# Mutations in a minibinder against a PASTA domain-containing protein

The target was a PASTA domain-containing protein from Actinomycetota, possibly a single domain of it.

Target sequence: MRRILMLLALCAVLAGCGGTYNPPAVPAATPTSPSALTVPDEVGKNAAVALDELHKLGFTNVDLGTVDGHEVVILPQNWTVRTQSAAPGTRLAGAAKIVLGCARNG

Starting binder sequence: QSARELRRELRRFMRKYPGKPSKKDIRKFLRLMKKVHKENPGKDKKEFIQIGKEFADFLKNRGVDDYEIYLNIENWIDAVQNQ

Backbone model:
């Protein structure tokens, strides 16, 4: 048993040297949250339409930001979506935050 | 004569209206916003912008749907930013 402990210590060193990395052959092993919703593509849409579509899908935490140097969106119908914080096809919980970056029309 | 005074007036306005505010009083507050900003050029930009946001959110929560009121608030915020 005591001499086997020395051999175990040597094997631990070899295991540490020989198998130290697990290549990310499946790097997307992180499970999607249950009840996840699929993010649609809202870029190019009127911001009021995009907001309504996201709410109807079940997204409850949608913010409108700006990307054109203006400070705030007050009237979504006067803005166009230029960016979205989550790519189309992303699986998110309904409470997850989505930010739409908007530019003012006209 | 600053963003703090305008915020105090906003809180007073919000307490006055448990329901839908009158258009007359909304326009009166818009005139106050414009006056206070004109008197304080380049000062307290973040506070003024926050006050404009709070006023718009309050009016939306009270069911105000007047397009020109919200356009005036949005333009006022823009003017504050671009001072």
């Amino acid at each position: 048993m005591r001499r086997i402990l020395m051999l175990l210590a040597l094997c631990a060193v070899l295991a540490g040297c020989g198998g130290t990395y697990n290549p990310p052959a499946v790097p997307a092993a992180t499970p999607t949250s249950p009840s996840a919703l699929t993010v649609p593509d809202e870029v190019g849409k009127n911001a009021a339409v995009a907001l309504d579509e996201l709410h109807k899908l079940g997204f409850t935490n949608v913010d409108l930001g700006t990307v054109d140097g203006h400070e705030v969106v007050i009237l979504p119908q006067n803005w166009t979506v230029r960016t979205q914080s989550a790519a189309p096809g992303t699986r998110l919980a309904g409470a997850a935050k989505i930010v739409l970056g908007c530019a003012r029309n006209g | 004569q600053s963003a703090r005074e305008l915020r105090r007036e906003l809180r007073r306005f919000m307490r006055k209206y448990p329901g839908k505010p009158s258009k007359k009083d909304i326009r009166k507050f818009l005139r106050l916003m414009k006056k206070v900003h004109k008197e304080n050029p380049g000062k307290d930009k973040k506070e003024f912008i926050q006050i404009g946001k709070e006023f718009a959110d309050f009016l939306k929560n009270r069911g105000v749907d007047d397009y020109e009121i919200y356009l005036n608030i949005e333009n006022w915020i823009d003017a504050v930013q671009n001072q």

All structures and outcomes described here were computed predictions, and none was tested experimentally.

## Step 1: Lys53→His and Ile77→Thr

The binder carrying Lys53→His in helix 3 and Ile77→Thr in helix 4 was predicted to bind worse than the starting design. Originally, Lys53 had rested against target Val72, and Ile77 against target Val72 and Ile74. The variant could not be placed reliably on the target. A smaller, more polar threonine may have suited this hydrophobic patch poorly, but the effects of the two mutations could not be separated.

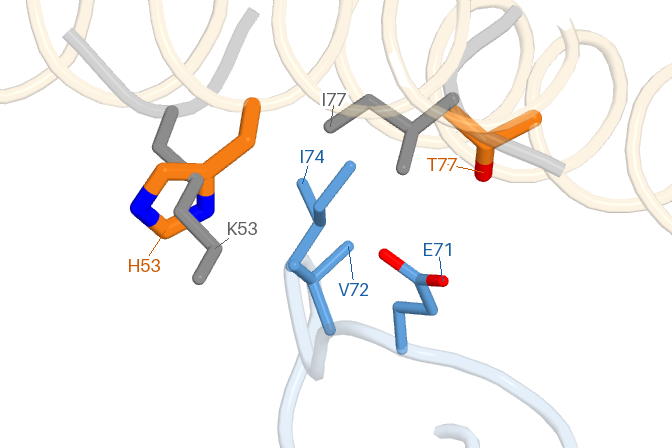
Lys53→His and Ile77→Thr near target Glu71, Val72 and Ile74, with old side chains in gray, new ones in orange and target residues in blue. Dashes in these pictures mark polar contacts in a single prediction; the text follows the consensus of the predictions, so the two can differ.

## Step 2: Glu74→Asp

Glu74→Asp, in helix 4 of the starting design, decreased predicted affinity. The glutamate had hydrogen-bonded to the backbone of target Ile74 and Leu75 and to target Trp79, and had formed a salt bridge with target Arg104. No dependable binding mode emerged for the variant. Aspartate kept the charge but was one methylene shorter, which suggested that reach mattered here.

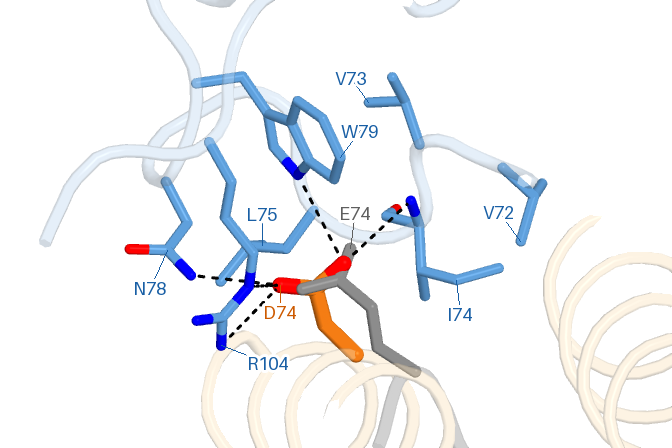
Glu74→Asp with target residues including Ile74, Leu75, Trp79 and Arg104.

## Step 3: Tyr70→Arg

The helix 4 mutation Tyr70→Arg was predicted to be harmful, and the starting design remained the running best. Tyr70 had lain against target Ile74 and Leu75, whereas the arginine variant's position on the target was uncertain. An aromatic ring probably covered these nonpolar loop residues better than a flexible, charged side chain could.

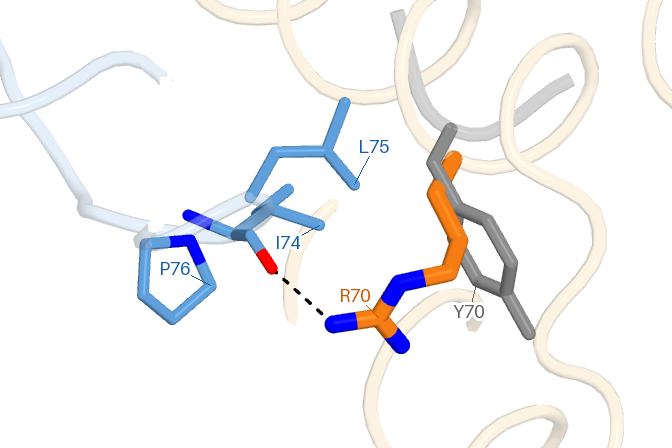
Tyr70→Arg beside target Ile74, Leu75 and Pro76.

## Step 4: Asn61→Ser and Gln81→Glu

Together, Asn61→Ser in helix 3 and Gln81→Glu in helix 4 were predicted to stabilize the complex, and both entered the running best. Binder position 61 had no persistent target contact before or after. Like Gln81, Glu81 touched target His70 and Glu71 and hydrogen-bonded to the Glu71 backbone, but it traded a bond to the target Gly69 backbone for one to His70. Pairing a carboxylate with histidine was a plausible source of the gain, although this step alone did not isolate it.

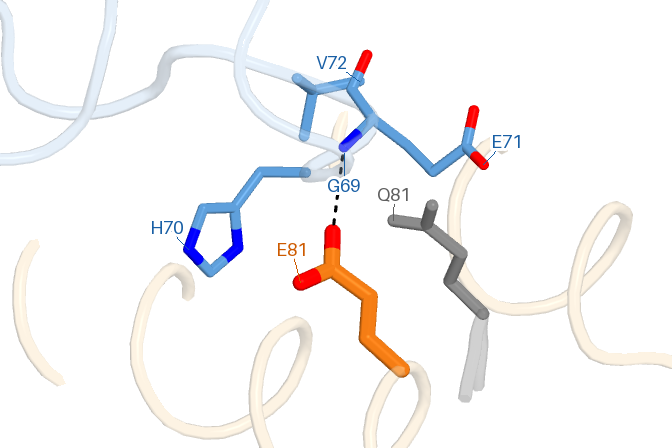
Gln81→Glu with target Gly69, His70, Glu71 and Val72.

## Step 5: Glu74→Ser and Glu81→Ser

The modelled interaction became weaker when Glu74→Ser and Glu81→Ser were introduced into the new running best. Ser74 made only a hydrogen bond to target Arg104, giving up the glutamate's salt bridge and its bonds to target Ile74, Leu75, Asn78 and Trp79. Ser81 bonded to target Glu71 but lost His70. Other contacts shifted too, with binder Leu71 moving from target Leu75 to Asn78 and Arg104. Serine was probably too short to replace either glutamate, though each mutation's share of the loss was unknown.

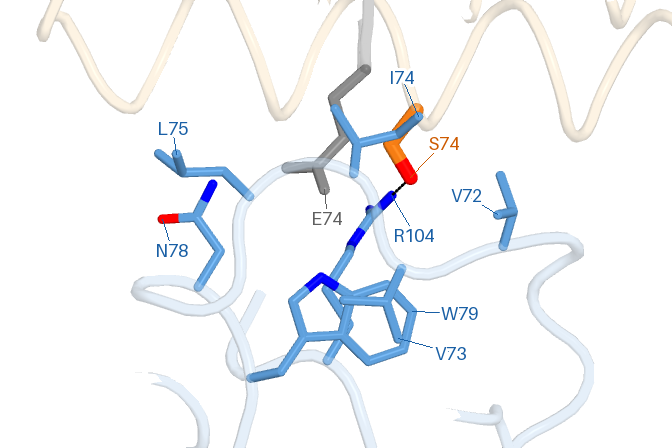
Glu74→Ser among target Ile74, Leu75, Asn78, Trp79 and Arg104.

## Step 6: Lys60→Arg

Predicted affinity increased with Lys60→Arg in helix 3, and the mutation was carried forward. Both side chains hydrogen-bonded to the backbone of target Ile74. Nearby, binder Glu74 gained packing against target Leu75 while binder Tyr70 lost it. Arginine's guanidinium group may have offered better geometry for the backbone bond, but the contacts did not clearly explain the improvement.

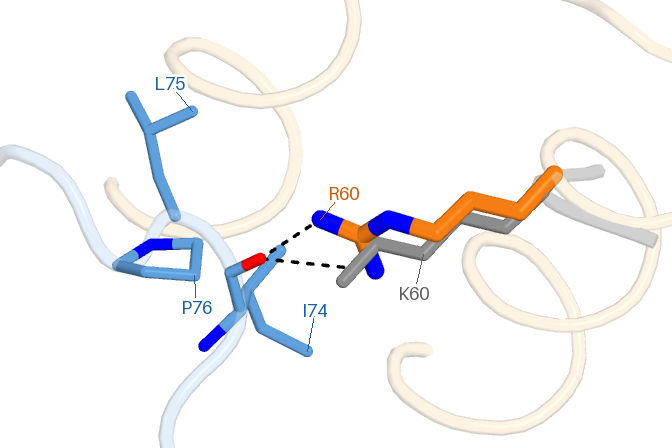
Lys60→Arg next to target Ile74, Leu75 and Pro76.

## Step 7: Glu81→Gln

The reversion Glu81→Gln was predicted to destabilize the complex. Glutamine recovered the bond to the target Gly69 backbone and lost the one to target His70, while binder Asn75 gained a hydrogen bond to target Arg104. Because Ser61 stayed in place, this comparison isolated a preference for glutamate at binder position 81, plausibly owing to its bond with His70.

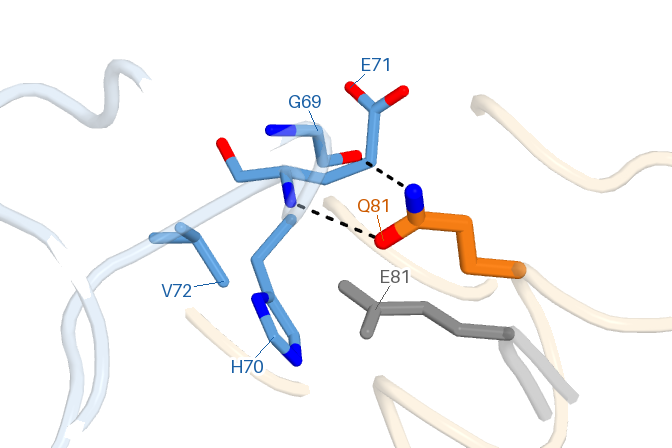
Glu81→Gln alongside target Gly69, His70, Glu71 and Val72.

## Step 8: Glu74→Arg

With Glu74→Arg, the design was predicted to bind far worse than the running best. The glutamate had tied the target's Ile74 and Leu75 backbone, Asn78, Trp79 and Arg104 into one polar network, and the variant yielded no trustworthy complex. Arginine presumably failed to replace a hydrogen-bond acceptor and also brought a like charge close to target Arg104.

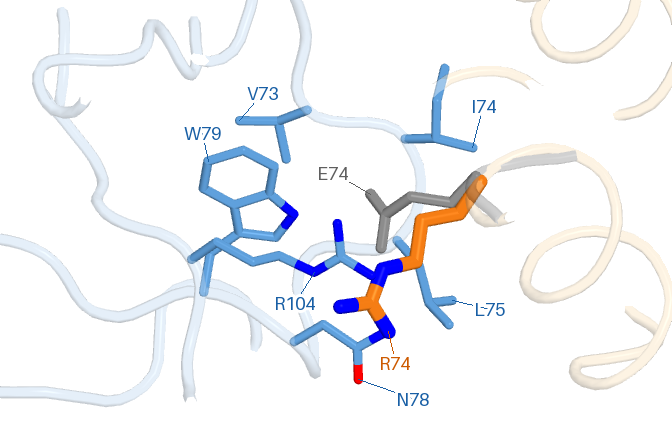
Glu74→Arg overlaid on the earlier design's pose, with target Ile74, Leu75, Asn78, Trp79 and Arg104.

## Step 9: Lys53→Val

Lys53→Val weakened the modelled interaction. In the running best, Lys53 leaned on target Ile74, whereas valine touched target Val72. This exchange of nonpolar contacts did not by itself account for the result. Lysine's longer reach, or its greater compatibility with a helix, may have contributed.

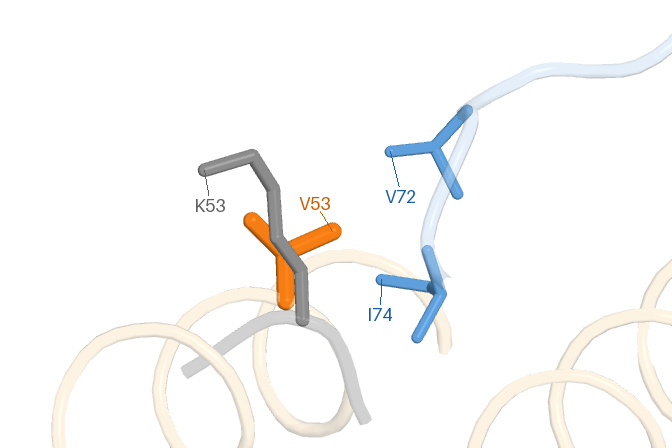
Lys53→Val with target Val72 and Ile74.

## Step 10: Glu74→Thr

Predicted affinity decreased sharply with Glu74→Thr. The variant's placement was too uncertain to assign contacts. Short and neutral, threonine probably could neither span the distance to the target backbone nor replace the salt bridge to target Arg104. Together with the aspartate, serine and arginine variants, this pointed to a need for both length and negative charge.

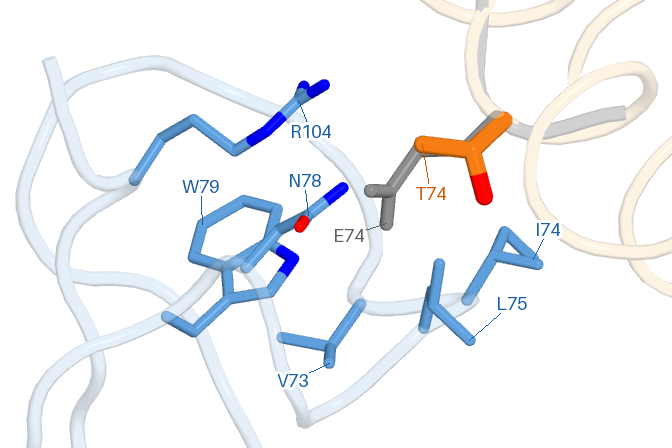
Glu74→Thr superimposed on the earlier design's pose, with target Ile74, Leu75, Asn78, Trp79 and Arg104.

## Step 11: Glu81→Val

Glu81→Val was predicted to be very harmful. Valine still touched target Glu71, but it lost the hydrogen bond to that residue's backbone and all contact with target His70. This stretch of the target loop appeared to favor a long polar side chain. Consistent with that reading, glutamine had kept the backbone bond and the His70 packing and had cost less.

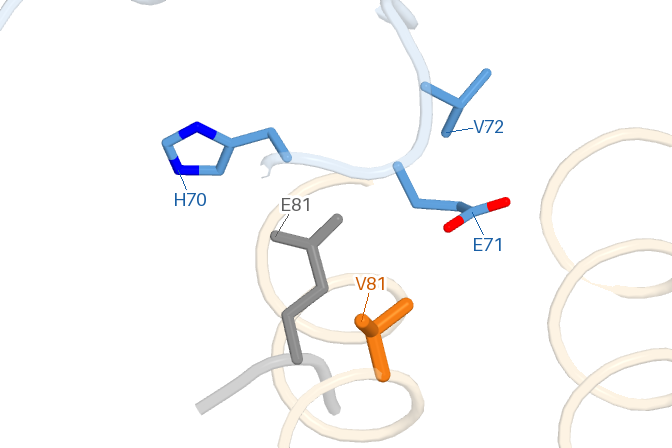
Glu81→Val near target His70, Glu71 and Val72.

## Step 12: Asp78→Trp

The helix 4 variant Asp78→Trp was predicted to bind worse. Tryptophan lay against target His70 and Arg104 and hydrogen-bonded to His70, but the aspartate's salt bridge to Arg104 was gone. Binder Tyr67 and Tyr70 gained contacts, while binder Glu74 lost its bond to target Asn78 and its packing against target Leu75 and Arg104. The added contacts apparently did not make up for removing a charge pair and disturbing the Glu74 network.

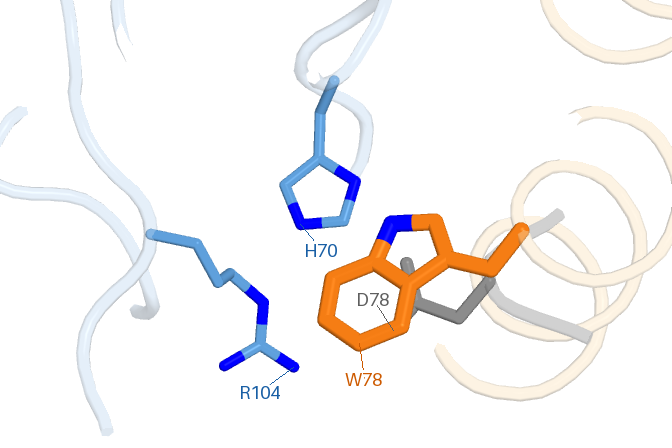
Asp78→Trp with target His70 and Arg104.

## Step 13: Ile77→Tyr

Ile77→Tyr was predicted to destabilize the complex greatly. Isoleucine had fitted against target Val72 and Ile74, and with tyrosine no reliable arrangement of the two chains was found. The large ring may have crowded this patch. A preference for a medium-sized aliphatic residue also agreed with the earlier threonine variant, although that design had carried a second mutation.

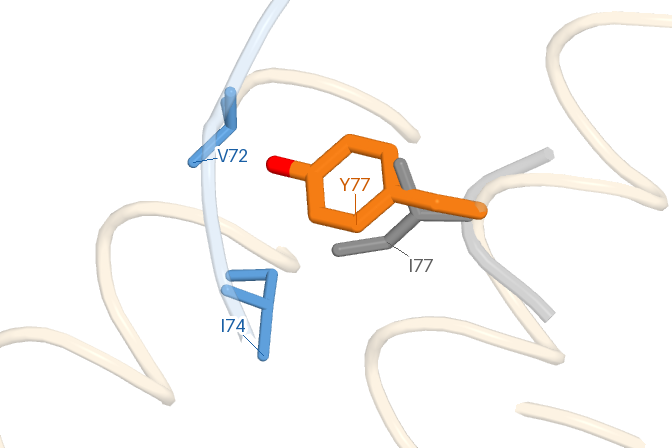
Ile77→Tyr beside target Val72 and Ile74.

## Step 14: Lys53→Asn

Lys53→Asn lowered predicted affinity, leaving the step 6 design as the running best. Like valine, asparagine contacted target Val72 instead of Ile74, and binder Glu74 also lost its packing against target Trp79. As both a polar and a nonpolar replacement had fared worse, length or helix preference seemed a likelier explanation than polarity.

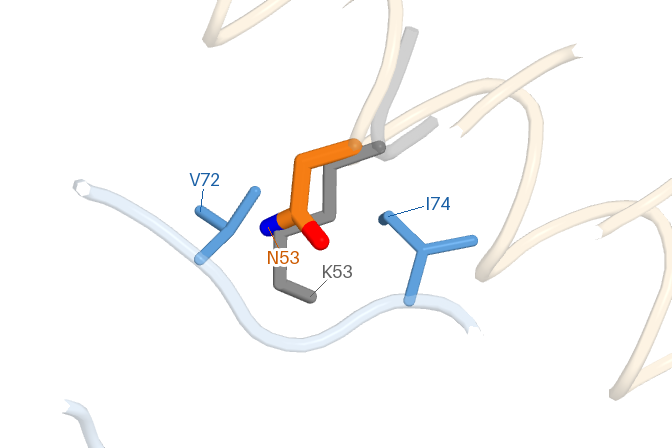
Lys53→Asn near target Val72 and Ile74.

## Step 15: Leu71→Gln

With Leu71→Gln in helix 4, the modelled interaction became much stronger, and this design became the running best. Glutamine preserved leucine's contact with target Leu75 and added a hydrogen bond to target Asn78, although binder Glu74 no longer packed against Leu75. The site thus bordered both a nonpolar and a polar residue, and glutamine probably served the first with its methylene groups and the second with its amide.

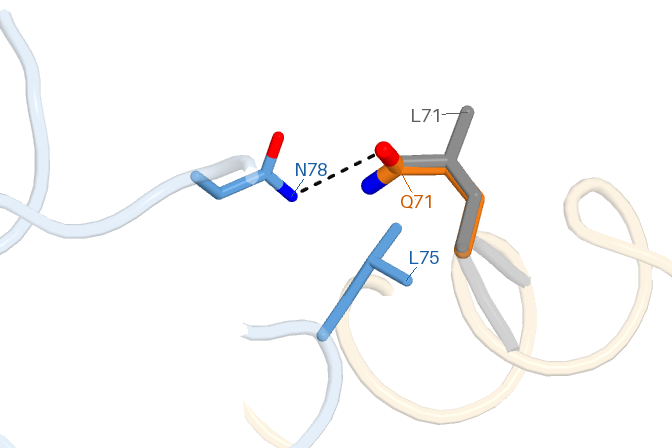
Leu71→Gln with target Leu75 and Asn78.

## Step 16: Gln71→Ile

The Gln71→Ile variant was predicted to bind much worse, so glutamine was retained. Isoleucine only grazed target Leu75 and Asn78 and could not form the hydrogen bond, while binder Lys53 lost contact with target Val72. Its shorter, β-branched side chain seemed to provide neither the packing of leucine nor the polar interaction of glutamine.

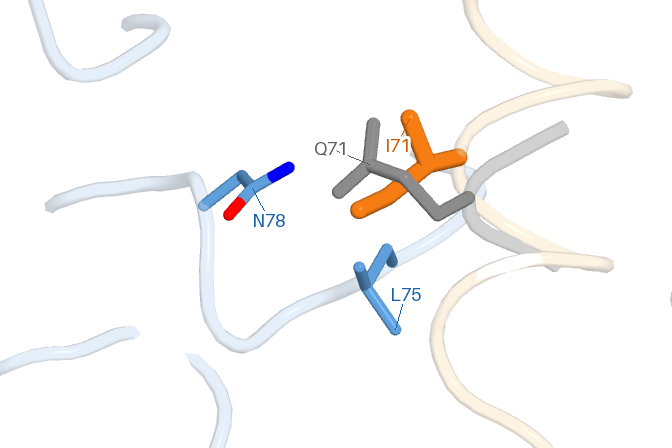
Gln71→Ile beside target Leu75 and Asn78.

## The design with Lys60→Arg, Asn61→Ser, Leu71→Gln and Gln81→Glu

The best design overall came from step 15. It was predicted to bind far better than the starting design, and its interface was modelled with confidence.

Final binder sequence: QSARELRRELRRFMRKYPGKPSKKDIRKFLRLMKKVHKENPGKDKKEFIQIGKEFADFLRSRGVDDYEIYQNIENWIDAVENQ

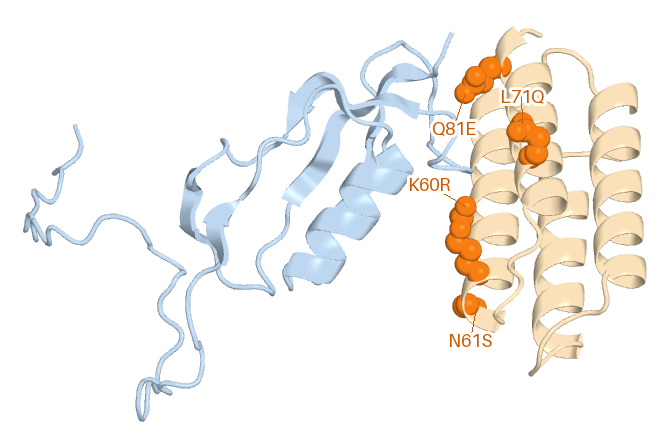
The whole final complex, with the target in pale blue, the binder in pale orange and the side chains that differ from the start as orange spheres.

## What the predictions favored

The predictions favored a binder whose helices 3 and 4 combined nonpolar packing on target Val72, Ile74 and Leu75 with polar bonds to the same loop and its neighbors. Binder Glu74 was central, bonding to the loop backbone and to target Asn78, Trp79 and Arg104, and no replacement tried there was tolerated. Binder Ile77 and Tyr70 supplied aliphatic and aromatic packing, supported by Ile49, Ala56, Tyr67 and Ile73, which were never mutated.

Around this core, the preferred binder residues were glutamine at 71 for target Leu75 and Asn78, glutamate at 81 for target His70 and the Glu71 backbone, and arginine at 60 for the target Ile74 backbone. Aspartate at 78 paired with target Arg104, and the long lysine at 53 lay along the loop. Binder Ser61 was carried along without evidence of a benefit of its own.

The predictions argued against shortening, neutralizing or reversing the charge of binder Glu74, and against bulky aromatics at 77 or 78, arginine at 70, shorter side chains at 53, and β-branched hydrophobic residues at 71 or 81. The favored mutations kept a side chain's size similar and preserved its main contacts while changing the polar character of its tip.